Mutating a nanobody against a Xanthomonas WGR domain-containing protein

The starting design is a nanobody that lays its CDR3 loop along a strand of a WGR domain-containing protein from Xanthomonas, reaching a neighboring helix and loop as well. All structures and binding outcomes here are computer predictions, not measurements.

Target sequence: MALHVEESGFRIEVSSAQSSDGWRSMVVAYEVGGPRAFGPLQSVPFPSREEAESGALELIREKILSRGASG

Starting nanobody: QVQLQESGGGLVAAGGSLRLSCAASGNTFRINLMGWYRQAPGKERELVASINTDGYTNYADSVKGRFTISRDNAKNTVYLAMASLKPEDTAVYYCAADRFSPRLIGISNDDDWDYWGQGTQVTVSS

The predicted pose of the binder on its target:
């Protein structure tokens, strides 16, 4: 299952899979109309797919913000 | 600001075992993710395994069941136990570390890691 979000000039893709320790998400950000900018990054497991998706979005947003400040 | 030092590489016969170590020194506060990459001649560097401070692990499919990653948080040291070694495991093995987020358990692209070691050679003879 995949989630697609566009924000802040990025196209973000989140995929989640259930494993023995919960839902693990993988997140990647591409420049809109352009190449991969960040990721894939994998988050800690969460109890539900929805929580894993939210956690992954938060993770990639933090990554985007940290790299925007450094130039 | 952080230095990573790999050790334990060498020459080993196919079917054999090796254990790699990587000690982090310097400003090691909040080093959350540590991992191992490898690069064979003429190939791109690839993730082998990673482990976060809480013990969550990731493995490349090619090493699952043969390699085990572990860490000692008090020593800021990560280990890679390699068993059932094959000639295709021959590569320079690099330690990597990242301080980005405690929720992170895997980084797939090497551009996203904060620190890299110098590498240690593993050669598996047939």

Numbering is sequential along each chain, with no antibody scheme. Nanobody R103, I105, G106 and S108 form backbone hydrogen bonds with target V44, Q42 and P40, while nanobody D111 and D112 form salt bridges with target R36. Each mutant is made from, and compared with, the best design so far, called the incumbent.

Problem: I105, G106 and S108 pair with the backbone of target Q42 and P40, and I105 rests against target Q42, S43 and V44. Predicted gain, loss or no change from I105N, G106R and S108A?

Solution: A large loss, and the starting design stays. No reliable pose emerges. Polar asparagine may be a poor substitute for the packing of I105, but the mutations are not tested separately.

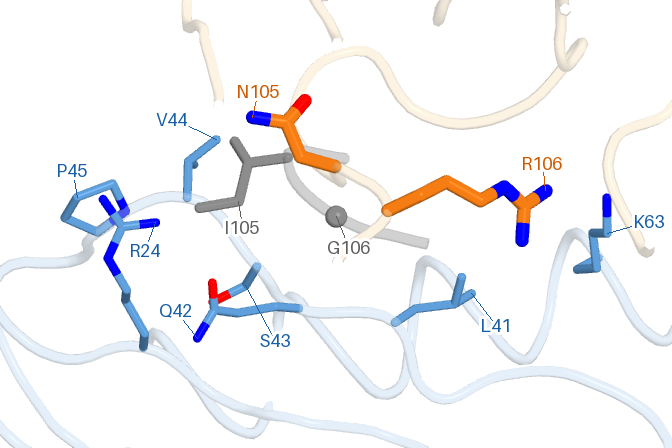
I105N and G106R near target Q42, S43 and V44, with old side chains gray, new ones orange and target residues blue. These views use one predicted model apiece and draw its polar contacts as dashes; some don't hold up in repeat predictions, and the text doesn't count them.

Problem: Y56, in CDR2, touches target P45, while R103 and I105 lie against target V44. Does the Y56I, R103H, I105S mutant show enhanced predicted affinity over the incumbent?

Solution: No, greatly diminished. Its placement is uncertain, though a small, polar serine at 105 plausibly gives up nonpolar contact with the strand.

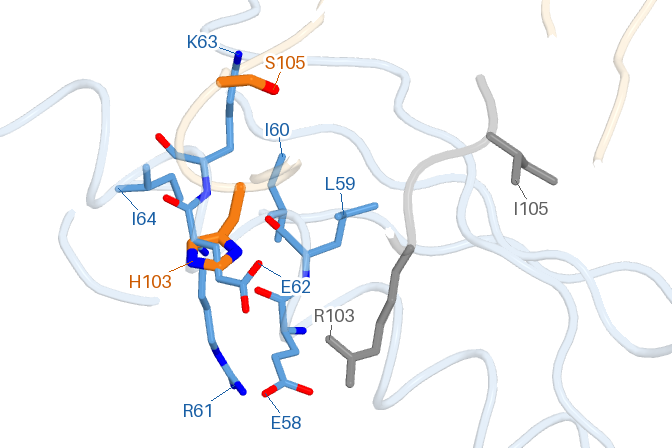
I105S and R103H overlaid on the earlier pose, with target residues E58 through I64.

Problem: S101 grazes target L59 and E62, and S108 pairs with target P40. D112 contacts target R36, G39, L41 and K63. True or false: S101R, S108Q and D112N change predicted binding very little.

Solution: False; predicted binding deteriorates. The mutant has no dependable pose. Neutral asparagine cannot keep the salt bridge to target R36, which may contribute.

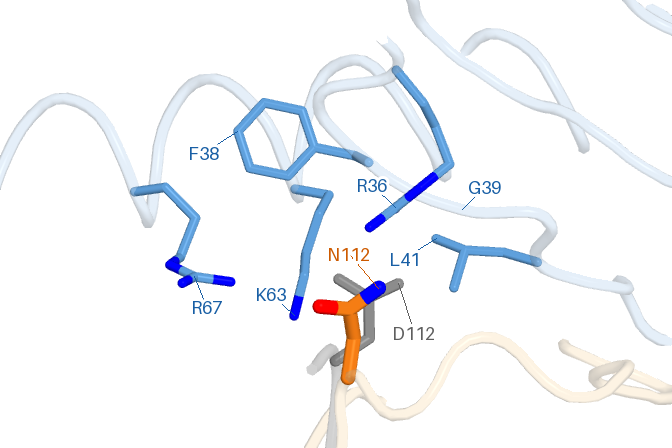
D112N overlaid on the earlier pose, near target R36, G39 and K63.

Problem: G106 and S108 bond to the target backbone at Q42 and P40, and N109 leans on target R36. Gain, loss or no change in modelled binding from G106P, S108T and N109S?

Solution: A large loss, with no trustworthy structure. Proline lacks a backbone amide hydrogen and restricts the chain's shape, so it could disrupt the strand pairing.

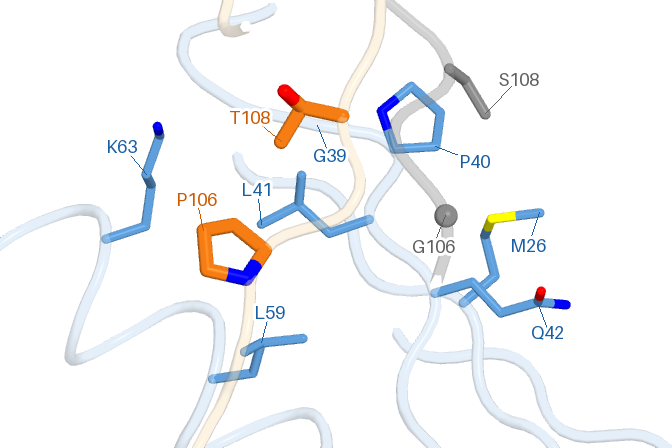
G106P and S108T overlaid on the earlier pose, beside target P40, L41 and Q42.

Problem: F100 lies against target L59, E62 and K63. R103 and S108 each touch and hydrogen-bond to the target, at V44 and P40 respectively. Is the F100G, R103I, S108A mutant expected to show enhanced affinity?

Solution: Yes, greatly enhanced in the prediction, and it becomes the incumbent. I103 and A108 keep the backbone bonds, and I103 now also reaches target F46, G55 and L59. G100 only brushes target E62, to which the S101 backbone gains a hydrogen bond. Isoleucine probably suits the nonpolar patch between strand and helix better than charged arginine, although the gain belongs to the trio.

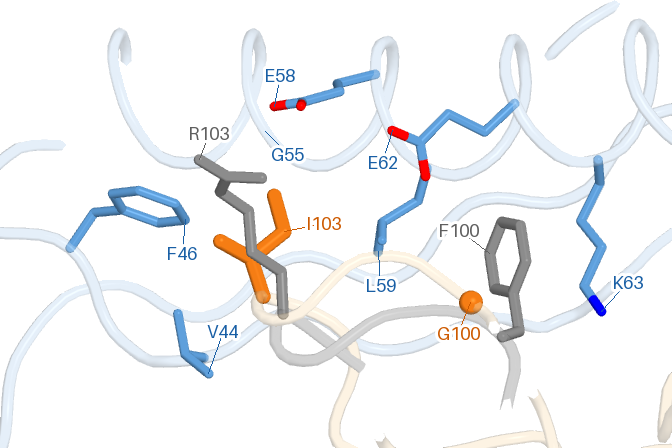
R103I and F100G among target V44, F46, G55, L59 and E62.

Problem: Nanobody N58 skims target Q42. I103 sits against target V44, F46, G55 and L59, and I105 against target Q42, S43 and V44. True or false: N58Y, I103F and I105L leave computed binding about the same.

Solution: False; computed binding weakens, and the incumbent stays. Y58 remains peripheral and the backbone bonds survive, but F103 loses target G55 and L59, and L105 packs only against target V44. Side-chain shape seems to matter here, beyond hydrophobicity alone.

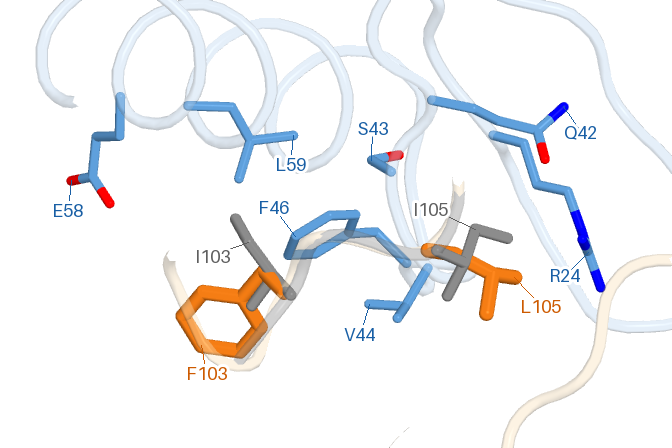
I103F and I105L beside target Q42, S43, V44 and F46.

Problem: The S101 backbone bonds to target E62, I103 occupies the nonpolar patch, and D112 engages target R36, F38, G39 and K63. Predicted gain, loss or no change from S101K, I103M and D112Q?

Solution: A large loss. The mutant cannot be placed with confidence. Losing the charge at 112 and trading branched isoleucine for flexible methionine are both plausible costs.

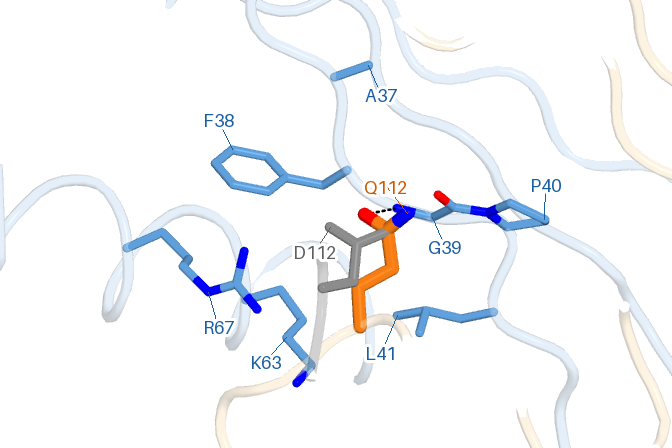
D112Q near target F38, G39 and K63.

Problem: D98 forms a salt bridge with target K63, G100 scarcely meets target E62, and G106 pairs with target Q42. Does the D98A, G100N, G106R mutant show enhanced modelled affinity?

Solution: Yes, greatly enhanced, making it the new incumbent. A98 has no lasting contact, and R106 keeps the backbone bond. N100 hydrogen-bonds to the backbone of target L59 and rests against target L59 and E62. S101 adds a hydrogen bond and packing with target E58, and I103 reaches target S43. A closer fit to the helix may outweigh the lost salt bridge, though no single mutation can be credited.

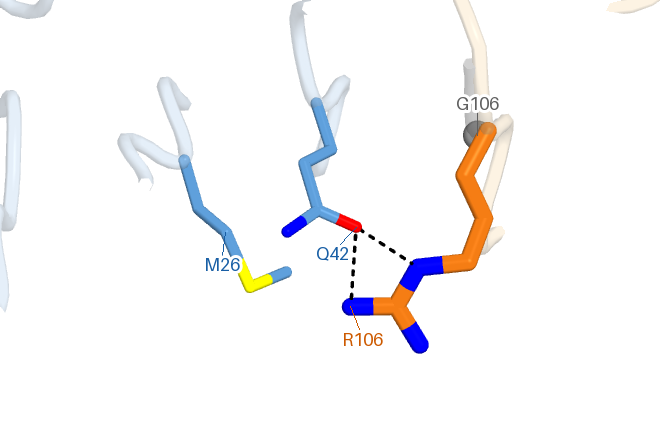
G106R beside target M26 and Q42.

Problem: R30, in CDR1, forms a salt bridge with target E62. S101 bonds to target E58 and E62, and L104 nestles against target L41 and L59. True or false: R30G, S101T and L104D hardly alter predicted binding.

Solution: False; predicted binding deteriorates sharply. No clear pose results. Likely penalties are the missing salt bridge and a charged aspartate where two target leucines offer only nonpolar surface.

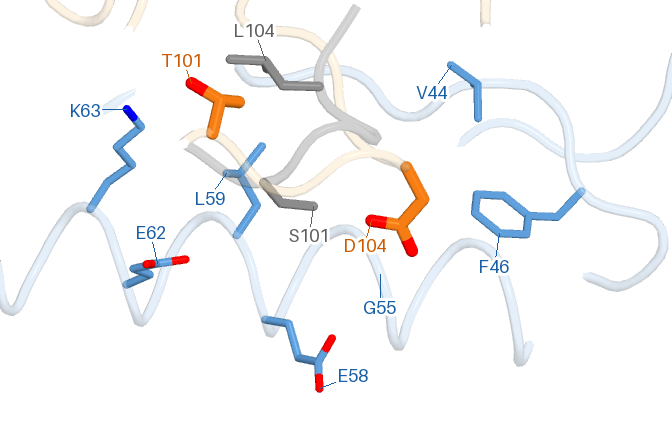
S101T and L104D near target E58, L59 and E62.

Problem: R99 grazes target K63, N109 leans on target R36, and D114 forms a salt bridge with target K63. Computed gain, loss or no change from R99T, N109S and D114N?

Solution: A large loss. T99 makes no steady contact, S109 hydrogen-bonds to target R36, and N114 only brushes target K63. N100 trades its packing against target L59 and E62 for contact with target K63, and S101 loses its bond to target E58. The new contacts apparently cannot replace the salt bridge and the earlier fit to the helix.

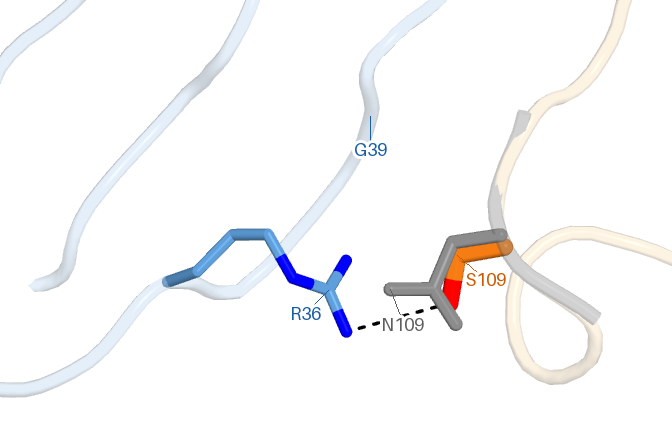
N109S beside target R36 and G39.

Problem: Y56 rests on target V44, which N52 only skims, and S101 bonds to target E58 and E62. Does the N52S, Y56D, S101E mutant show enhanced predicted affinity?

Solution: No, greatly diminished, and its position is unresolved. E101 may be repelled by the two target glutamates, while D56 would replace aromatic packing with a charge beside valine.

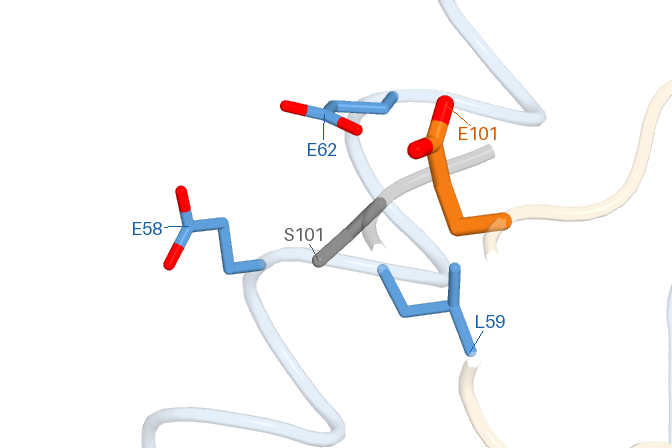
S101E near target E58, L59 and E62.

Problem: N100 contacts target L59 and E62, I103 fills the nonpolar patch, and R106 pairs with target Q42. True or false: N100G, I103F and R106V change modelled binding very little.

Solution: False; modelled binding falls steeply. G100 barely reaches target E62, and F103 touches target E58 but loses target S43, G55 and L59. V106 keeps the backbone bond and packs against target Q42, while I105 stops doing so. Reduced contact with target L59 from both 100 and 103 is a likely cause.

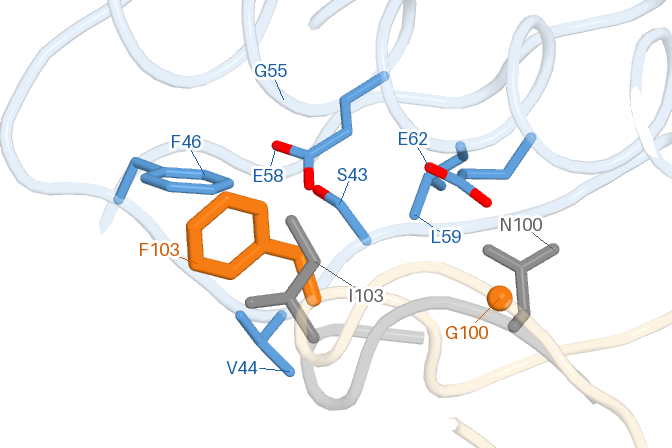
I103F and N100G among target V44, F46, E58, L59 and E62.

Problem: R99 lightly touches target K63, while N100 and I103 both meet target L59. Predicted gain, loss or no change from R99P, N100F and I103F?

Solution: A large loss, without a reliable pose to explain it. Phenylalanine cannot make asparagine's side-chain hydrogen bonds, and two rings following a proline may distort the loop.

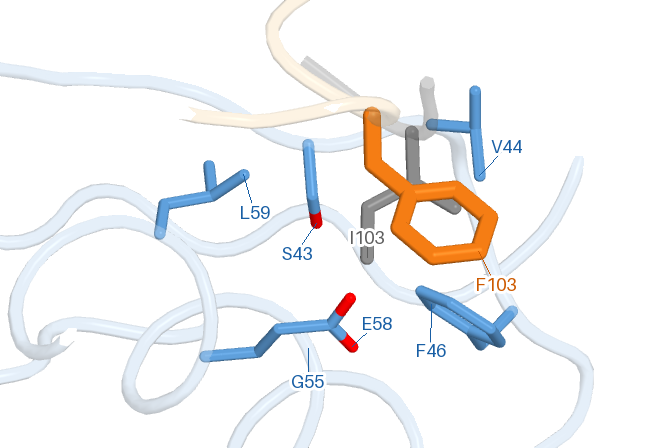
I103F overlaid on the earlier pose, near target V44, F46, G55 and L59.

Problem: I103 sits in the nonpolar patch, L104 touches target L41 and L59, and I105 lines target Q42 through V44. Does the I103L, L104I, I105F mutant show enhanced computed affinity?

Solution: No, greatly diminished. No convincing complex forms in the model. All three positions remain hydrophobic, which suggests that this surface is sensitive to branching and size.

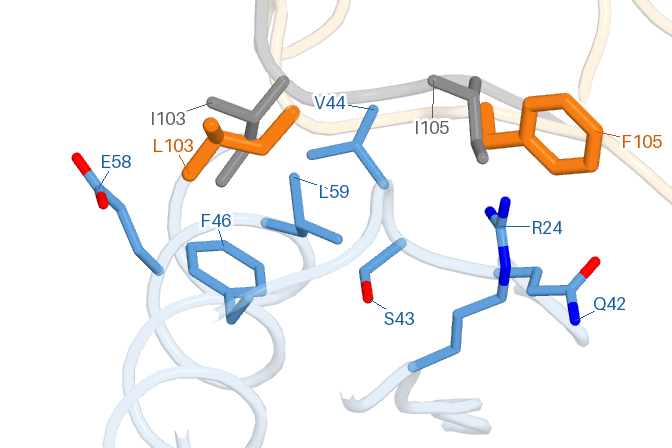
I103L and I105F beside target Q42, V44, F46 and L59.

Problem: R30 pairs its charge with target E62, N100 bonds to target L59, and R106 bonds to target Q42. True or false: R30H, N100S and R106S have little effect on predicted binding.

Solution: False; predicted binding is far weaker. H30 has no stable contact and S100 merely grazes target E62. S106 keeps the backbone bond, and N109 gains a hydrogen bond to target G39. The lost helix contacts probably dominate.

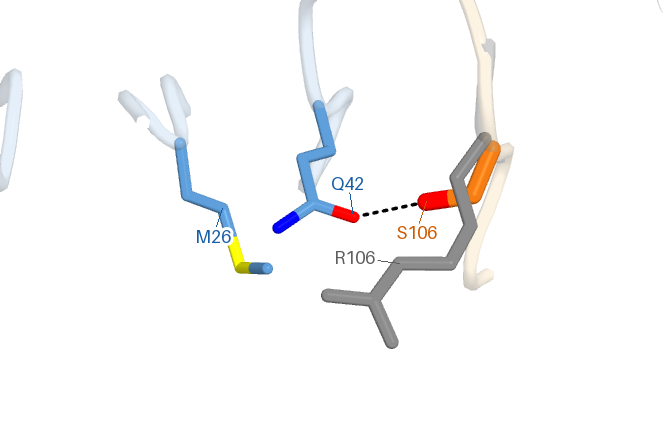
R106S beside target M26 and Q42.

Problem: N100 rests against target L59 and E62, I105 against target Q42 through V44, and A108 against target P40. Expected gain, loss or no change from N100H, I105F and A108L?

Solution: A large loss, and the incumbent stays. The pose is too uncertain to read, but every replacement is bulkier, so crowding is possible.

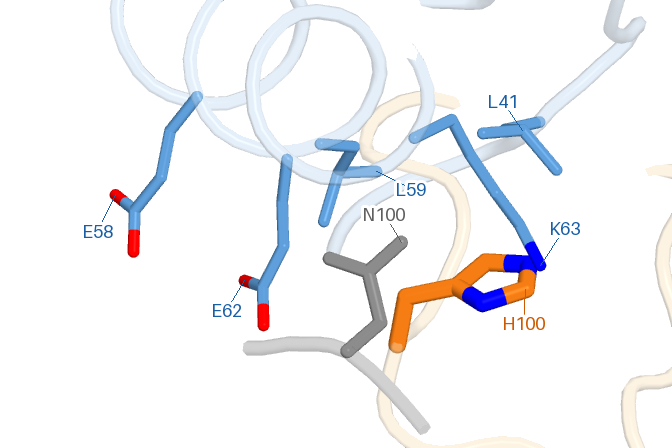
N100H overlaid on the earlier pose, near target L59, E62 and K63.

The best design overall carries D98A, F100N, R103I, G106R and S108A relative to the start. It has a confidently modelled interface and is predicted to bind far better.

Final nanobody: QVQLQESGGGLVAAGGSLRLSCAASGNTFRINLMGWYRQAPGKERELVASINTDGYTNYADSVKGRFTISRDNAKNTVYLAMASLKPEDTAVYYCAAARNSPILIRIANDDDWDYWGQGTQVTVSS

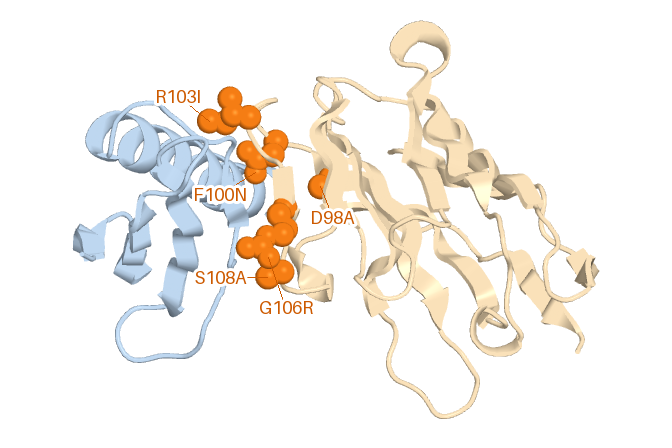
The whole final complex, with the target pale blue, the nanobody pale orange and side chains that differ from the start as orange spheres.

The predictions favor a CDR3 whose backbone at 103, 105, 106 and 108 pairs with target V44, Q42 and P40. They favor closely fitting aliphatic side chains along it: I103 between strand and helix, L104 and I107 against target L41, and I105 on the strand. Position 106 bonds through its backbone and accommodates arginine, and a small alanine serves at 108.

Around this core, they favor the neutral polar N100 and S101 against the helix, Y56 against target V44, and complementary charges: R30 for target E62, D111 and D112 for target R36, and D114 for target K63. Because the mutations come in groups, each single-position preference is an inference. With that limit, the predictions argue against polar or charged residues at 104 and 105, reshaping the isoleucines at 103 and 105, proline in the paired segment, an acid at 101, and neutralizing D112 or D114.